Scientist: The target is a putative kinase from Kribbella, with this sequence: MTRQPTLFLTVGLPCTGKTTAARRIEIEHQALRLTKDEWVKALYGHENPPAAQRVIEGRLIQIGLRSLELGNNVVIDYGLWSRDERSALRQAAADIGAKVEMRYFELAATEQRKRLDQRQAEAPHTTWPMSDEELAEWAASIDIPTPGELDGTEPIDDPPAGFATWAEWRNHHWPPTAS

The starting minibinder is: SKLREFYVKKVEKILEKMGFPNIEEAKKLLREIFEKLGGDNPEKLRSIAEYIVRELKEILEAQ

Predicted starting complex, target first:
Amino acid sequence: MTRQPTLFLTVGLPCTGKTTAARRIEIEHQALRLTKDEWVKALYGHENPPAAQRVIEGRLIQIGLRSLELGNNVVIDYGLWSRDERSALRQAAADIGAKVEMRYFELAATEQRKRLDQRQAEAPHTTWPMSDEELAEWAASIDIPTPGELDGTEPIDDPPAGFATWAEWRNHHWPPTAS
Amino acid sequence: SKLREFYVKKVEKILEKMGFPNIEEAKKLLREIFEKLGGDNPEKLRSIAEYIVRELKEILEAQ
């Protein structure tokens, strides 16, 4: 009947090559690429990201899931640091009958430091040096995917307490309106 | 195709009325969505156009 589409999830910290990989997936798999930062810039221009960033993220997810239902490949290029975010999307793809391919992008601390130092050297008046402690805080903020999560063999978690379904969780985490 | 262009223009008109600051870049991303869907399947084109309009209205109302 319908060709089984794939939902690609790119996971990683800033400056790890995540979006470059998402662009390759877009070309190689003829996928709709949803890079949230591009959409925020397109909708809000030069303004700071709006307080309702989670709303924007959620609306783009809905467009992506609809495209997946129509038989197209999709890549969600958000960062997806939370295991709950990834589980919610794995479940949404499963409900559609789509495959999930999760790609984790990490960078050795020495290379990440090098890229950050180069950015500081190239734009010293508009950037602030990032300390090793700040880099560690970024690294501590991500739920690192397990091998079983990455290859899809690990069962999808149950939703957190208070949510009967991952769809309810998505609506809470990525709400249709800002509060 | 003529059918795809019809739906793209329909959604672009709606975007123009929404008042987003960087409307031309939003139109560019919109056209990329329709290009990735491929083909001239009228049901797919209509469905995604309706979905995009609905979701973009939600973004606007959340502001």
């Amino acid at each position: 009947m319908t060709r089984q589409p794939t939902l690609f999830l790119t996971v990683g910290l800033p400056c790890t090559g995540k979006t470059t990989a998402a662009r390759r997936i877009e070309i190689e798999h003829q996928a709709l690429r949803l890079t949230k930062d591009e959409w925020v810039k397109a909708l809000y221009g030069h303004e700071n990201p709006p307080a309702a960033q989670r709303v924007i993220e959620g609306r783009l997810i809905q467009i992506g899931l609809r495209s997946l239902e129509l038989g197209n490949n999709v890549v969600i290029d958000y960062g997806l640091w939370s295991r709950d975010e990834r589980s919610a999307l794995r479940q949404a793809a499963a409900d559609i009958g789509a495959k999930v391919e999760m790609r984790y992008f990490e960078l050795a601390a020495t290379e990440q430091r090098k890229r950050l130092d180069q950015r500081q050297a190239e734009a010293p008046h508009t950037t602030w040096p990032m300390s090793d402690e700040e880099l560690a805080e970024w690294a501590a903020s991500i739920d690192i995917p397990t091998p079983g999560e990455l290859d899809g063999t690990e069962p999808i978690d149950d939703p957190p307490a208070g949510f009967a379904t991952w769809a309810e969780w998505r609506n809470h985490h990525w709400p249709p309106t800002a509060s | 195709s003529k059918l795809r262009e019809f739906y793209v223009k329909k959604v672009e008109k709606i975007l123009e009325k929404m008042g987003f600051p960087n409307i031309e870049e939003a139109k560019k991303l919109l056209r990329e969505i329709f290009e990735k869907l491929g083909g001239d399947n009228p049901e797919k084109l209509r469905s995604i156009a309706e979905y995009i309009v609905r979701e973009l209205k939600e973004i606007l109302e959340a502001q």

Colleague: Every structure and effect here is computed, with each verdict resting on a prediction of the interface and none on a laboratory measurement.

Scientist: What happens with K44E and E55Q, both in the binder's third helix?

Colleague: Predicted binding is much weaker. Binder K44 lies against target L70 and hydrogen-bonds to its backbone, while binder E55 forms a salt bridge with target R59 and touches Q62 and I63. Glutamate cannot donate that hydrogen bond, and glutamine lacks the charge for the salt bridge. Either loss could matter, but the variant has no reliable pose to inspect.

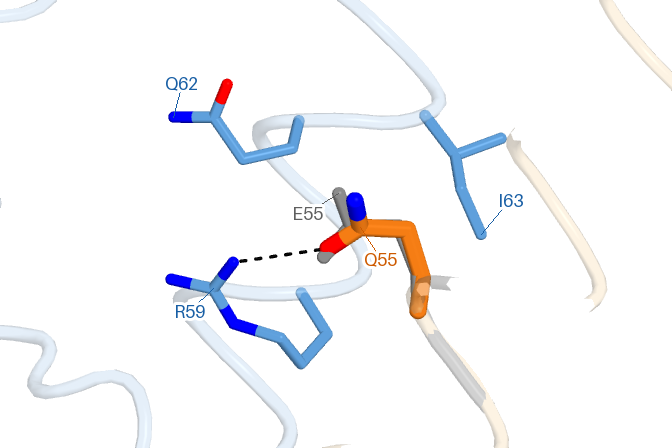
Binder edit E55Q with target R59, Q62 and I63, showing the old side chain in gray, the new one in orange and target residues in blue. Here and below, any dashes link polar atoms that lie close in one sampled model; only those that persist from model to model count as bonds in the text.

Scientist: What about P21E with A62L?

Colleague: The modelled interface deteriorates sharply, and the binder cannot be placed with confidence. Its loop residue P21 normally rests on target L43 and Y44, and its A62, late in the third helix, meets target V55 and T177. A charge may suit the first, hydrophobic patch poorly, or leucine may crowd the second.

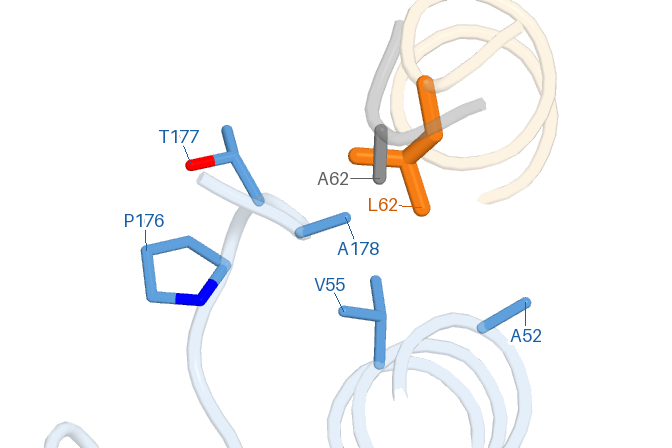
Binder edit A62L near target V55, P176 and T177.

Scientist: And L29I alone?

Colleague: Predicted binding is far weaker. L29, in the binder's second helix, sits against target E38 and W39, and no dependable pose emerges with isoleucine. The two side chains are the same size, but isoleucine branches closer to the backbone, so shape seems to matter here.

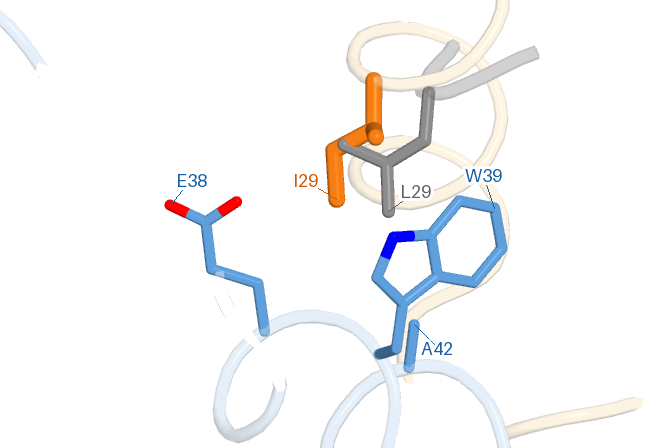
Binder edit L29I beside target E38, W39 and A42.

Scientist: How do E25V and I48Y fare together?

Colleague: They make the modelled interface much worse. Binder E25, in the second helix, contacts target A42, and binder I48, in the third, contacts target R66. Valine is less comfortable in a helix, and tyrosine needs more room than isoleucine. Both explanations remain guesses, since the new contacts are uncertain.

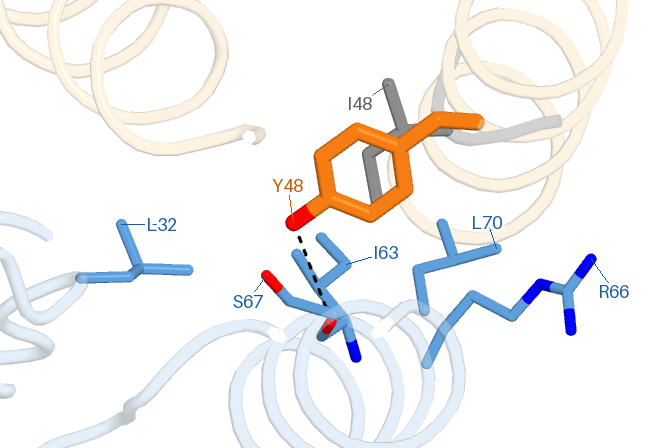
Binder edit I48Y among target L32, I63, R66, S67 and L70.

Scientist: Suppose P21E is paired with Y51W.

Colleague: Predicted binding weakens greatly, with no trustworthy placement. The proline against target L43 and Y44 is replaced, and the binder's third-helix Y51, which lies on target Q62 and R66, gives way to a larger ring. Both variants containing P21E do badly, which casts suspicion on it without isolating it.

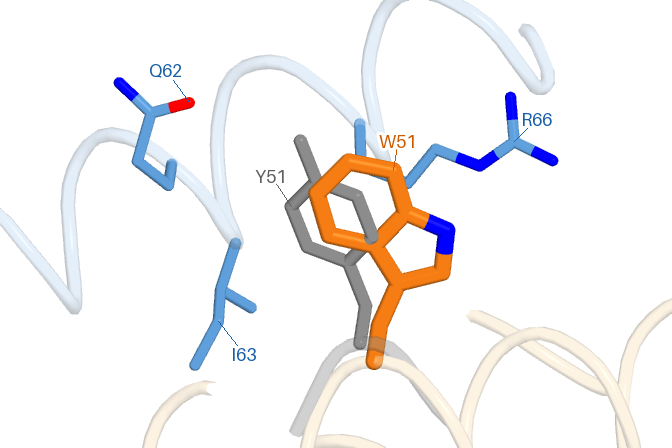
Binder edit Y51W with target Q62, I63 and R66.

Scientist: What does E25V do alongside S47H?

Colleague: The modelled interface deteriorates badly. S47, in the binder's third helix, hydrogen-bonds to target R66, and the bulkier histidine may be unable to match that geometry. However, E25V also changes the residue facing target A42, and the pose is too uncertain to separate the effects.

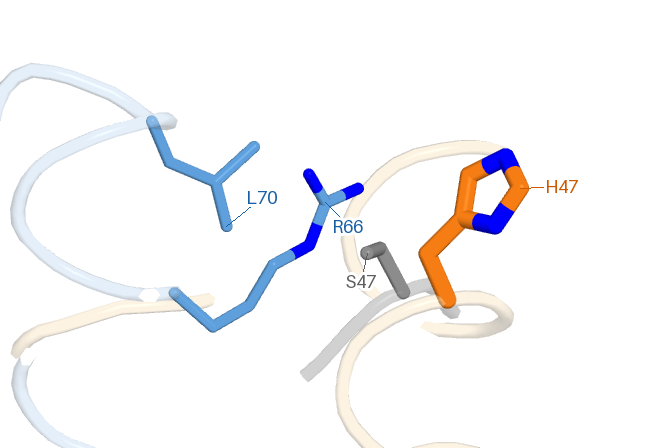
Binder edit S47H near target R66 and L70.

Scientist: And P21M with K36V?

Colleague: Much weaker binding is predicted, without a settled pose. K36, in the binder's second helix, lies along target E26, A31 and L32 and forms a salt bridge with E26. Valine has neither its reach nor its charge. Methionine keeps binder position 21 hydrophobic for target L43 and Y44, but gives up proline's rigidity, so either edit could be responsible.

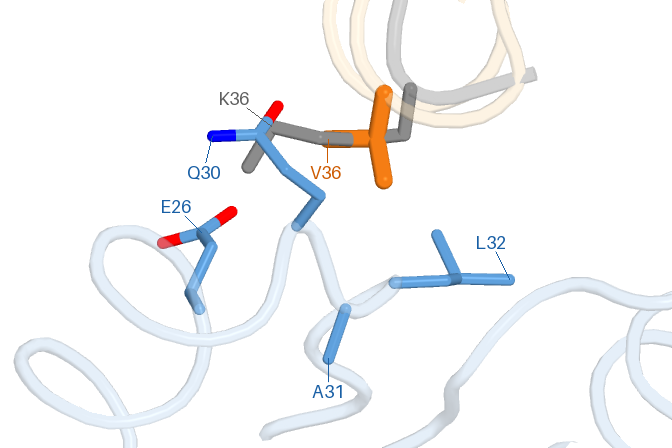
Binder edit K36V with target E26, Q30, A31 and L32.

Scientist: What comes of Y51Q and I52V?

Colleague: The modelled interface improves greatly, and this variant replaces the start as the best design so far. Binder Q51 keeps the tyrosine's contacts with target Q62 and R66, adds I63 and hydrogen-bonds to R66. Binder V52 still touches target I63. Elsewhere, binder S47 and I48 gain contact with target L70, while binder K36 loses its packing against target E26, as does binder I59 against target I56. Smaller side chains may let the third helix settle better, though neither edit can be credited alone.

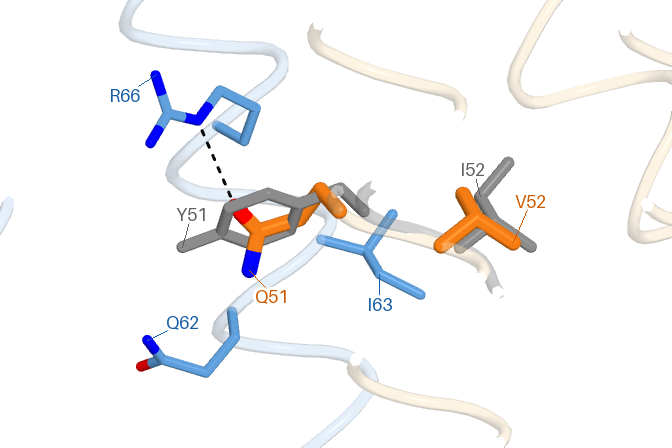
Binder edits Y51Q and I52V facing target Q62, I63 and R66.

Scientist: With those carried forward, what do F20L and A26K do?

Colleague: Predicted binding becomes far weaker, and the binder's position is uncertain. Its loop residue F20 rests on target L43 beforehand, while its second-helix A26 only grazes target A42. Leucine may not fill the ring's space, or a long, charged lysine may not fit where alanine does.

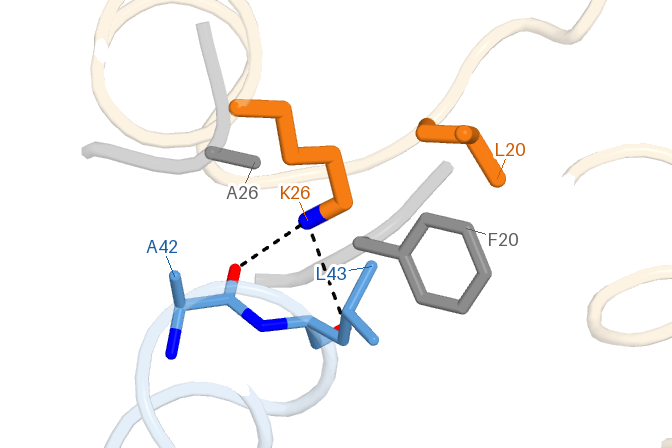
Binder edits A26K and F20L beside target A42 and L43.

Scientist: How does L29I behave in this background?

Colleague: It leaves the modelled interface much poorer. Binder I29 keeps target W39 but trades E38 for A42. The neighbouring binder loop changes too: P21 loses target L43, and N22 loses a backbone hydrogen bond with target A42. Binder I33 also parts from target I63. New contacts, including binder F20 and I59 with target Y44, do not compensate, which suggests that the altered branching disturbs the fit beyond its own site.

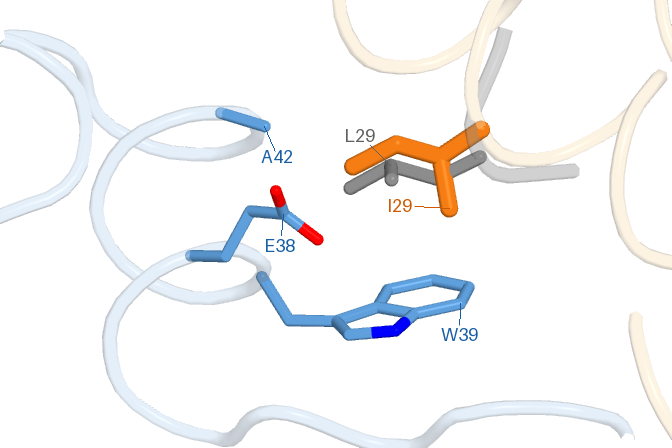
Binder edit L29I with target E38, W39 and A42.

Scientist: What about L37H and I59E?

Colleague: Predicted binding is much weaker, and the pose shifts. L37, in the loop after the binder's second helix, contacts target L70, and I59, in its third helix, contacts target L43 and R59. Neither replacement holds a steady contact. Glutamate might seem a partner for target R59, but these sites appear to prefer hydrophobic packing, although their contributions cannot be separated.

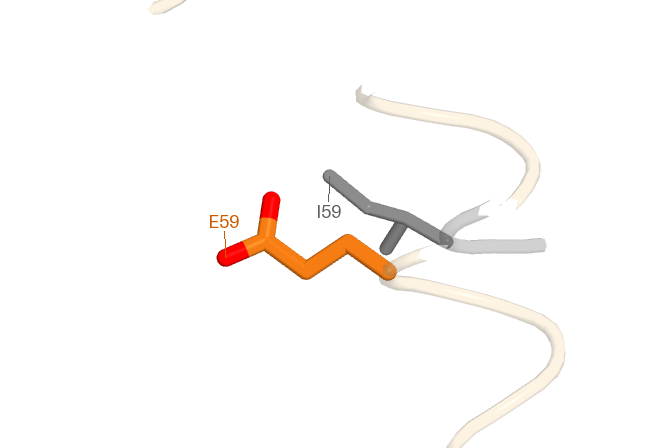
Binder edit I59E, with the old binder laid onto the new pose and no target residue close enough to draw.

Scientist: And L37V by itself?

Colleague: Predicted binding is stronger, making this the best design so far. Where leucine touches target L70, valine meets L32, S67 and N72. Binder K36 gains a backbone hydrogen bond to target N72, and binder I59 regains target I56. The shorter hydrophobic side chain may let the loop sit closer. That apparently outweighs some costs: binder E32 approaches the like-charged target E38, binder I33 loses target I63, and binder I48 loses target S67 and L70.

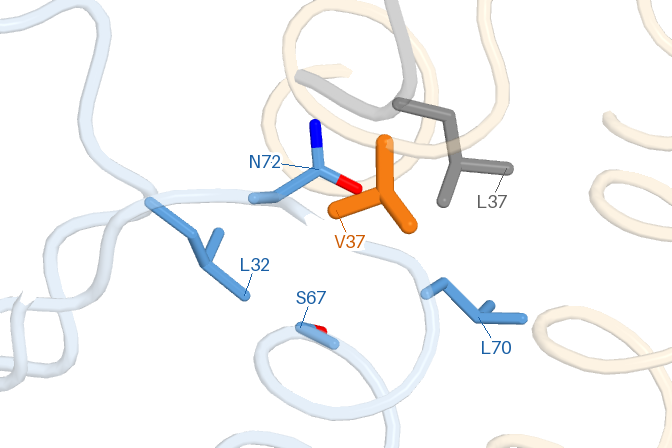
Binder edit L37V among target L32, S67, L70 and N72.

Scientist: Keeping L37V as well, what happens with Q51Y and L56A?

Colleague: The modelled interface deteriorates considerably. In the best design so far, binder Q51 touches target I63 and R66. Tyrosine keeps only R66, and the backbone hydrogen bond from binder K36 to target N72 disappears. L56, in the binder's third helix, has no steady target contact, nor does alanine there, but trimming it could weaken the binder's own packing. The tyrosine therefore cannot take all the blame with any certainty.

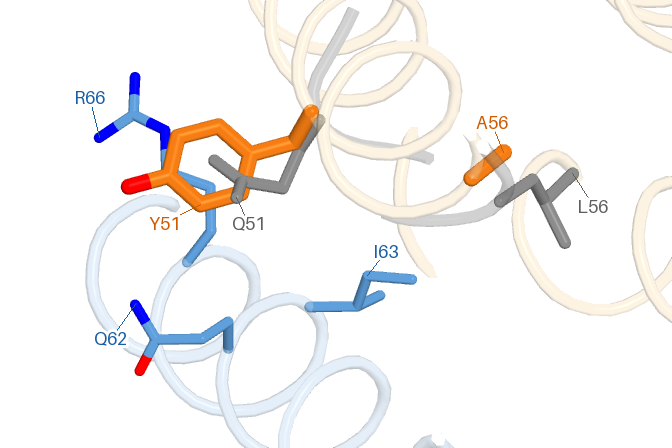
Binder edits Q51Y and L56A with target Q62, I63 and R66.

Scientist: What does L60N do?

Colleague: Predicted binding is weaker. Neither side chain at this third-helix position makes lasting contact with the target. Elsewhere, binder V37 trades target L32 for L70, binder L30 gains target W39, and binder K36 hydrogen-bonds to the backbone of target A31. These changes do not clearly explain the result. A polar asparagine may simply support the helix less well than leucine.

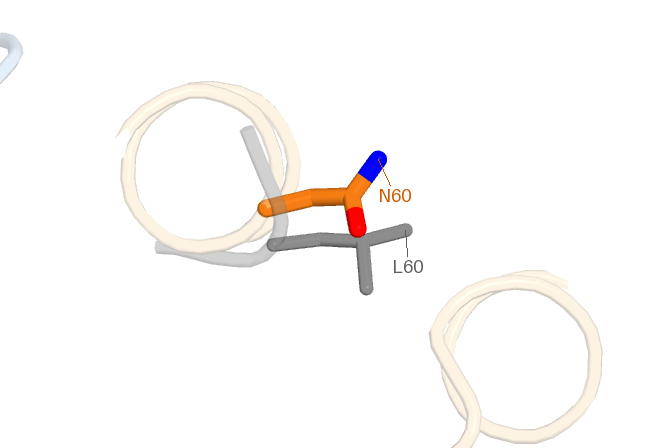
Binder edit L60N, with no target residue near enough to draw.

Scientist: How about G38T with Q51W?

Colleague: The modelled interface is far worse. Binder G38, in the loop, only brushes target N72, whereas T38 makes a backbone hydrogen bond to it. But binder K36 loses its own bond to that residue, and binder V37 loses target L32 and N72. Meanwhile, binder W51 keeps target R66 and swaps I63 for Q62. The loop may need glycine's flexibility, the large ring may fit poorly, or both.

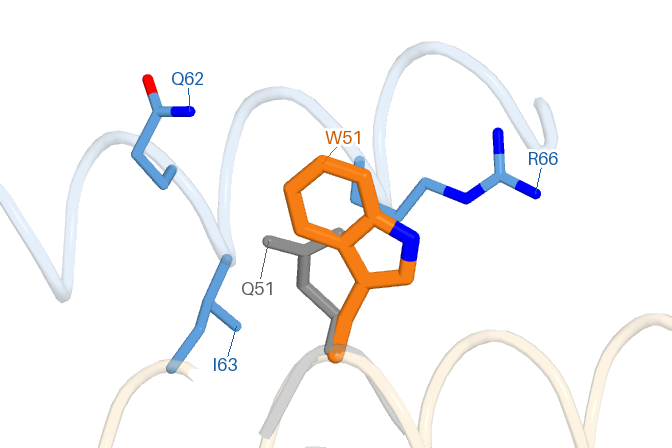
Binder edit Q51W facing target Q62, I63 and R66.

Scientist: And L29I combined with E61L?

Colleague: Predicted binding drops steeply. Binder I29 holds target W39 but loses E38. E61, in the binder's third helix, has only a glancing contact with target T177, and leucine there has no steady one. Gains such as binder E58 against target P176 do not rescue the variant. L29I is the likelier cause, given its effect alone in earlier backgrounds.

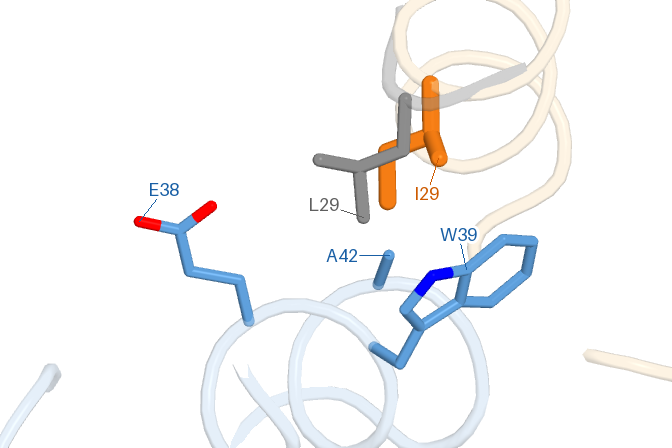
Binder edit L29I near target E38, W39 and A42.

Scientist: What is the effect of I14V?

Colleague: The modelled interface deteriorates. This position is in the binder's first helix, and neither residue steadily touches the target. Even so, binder K36 and V37 lose their links to target N72, gaining a hydrogen bond to the backbone of target A31 and contact with target L70, respectively. The effect is presumably indirect, perhaps through looser packing inside the binder.

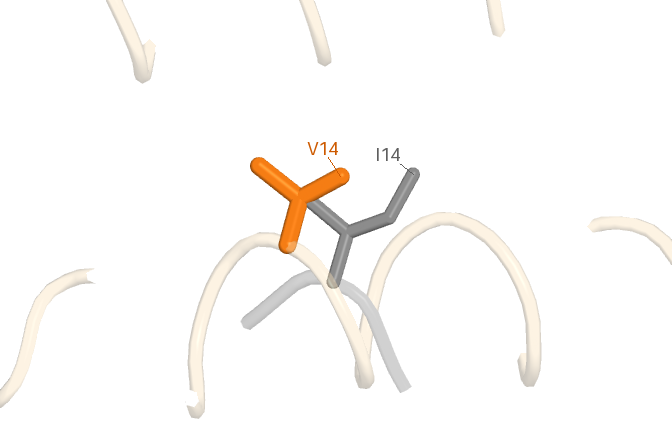
Binder edit I14V, with no target residue close enough to show.

Scientist: Which design is best overall?

Colleague: The one carrying L37V, Y51Q and I52V. Its interface is modelled with confidence, and its predicted binding is much stronger than that of the start. Its sequence is: SKLREFYVKKVEKILEKMGFPNIEEAKKLLREIFEKVGGDNPEKLRSIAEQVVRELKEILEAQ

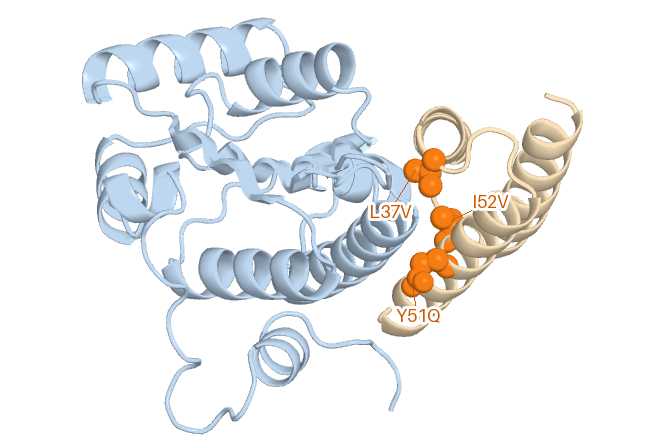
The whole final complex, with the target in pale blue, the binder in pale orange and the side chains changed by L37V, Y51Q and I52V as orange spheres.

Scientist: So what does this target want from a binder?

Colleague: The predictions favor a closely fitting helix along target R59, Q62, I63, R66 and L70. On the binder, that means the modestly sized pair Q51 and V52 against target I63, an acidic E55 for target R59, and hydrogen-bonding K44 and S47 for the target's L70 backbone and R66. Hydrophobic binder I48 lies on target R66, and binder I59 on target L43, Y44 and I56.

Beside that helix, they favor leucine at binder position 29 against target E38 and W39, and a compact valine at 37 against target L32, S67 and N72. Single edits support those two choices, while the other interface preferences rest on paired edits and are less certain. They include keeping binder F20 and P21 on the hydrophobic patch around target L43, and a long, positive K36 for target E26.

The predictions argue against isoleucine at binder position 29 and, more tentatively, against large aromatic rings at 48 or 51 and polar or charged replacements at 21, 37 or 59. They also favor keeping binder I14 and L60, which seem to support the interface without steadily touching the target.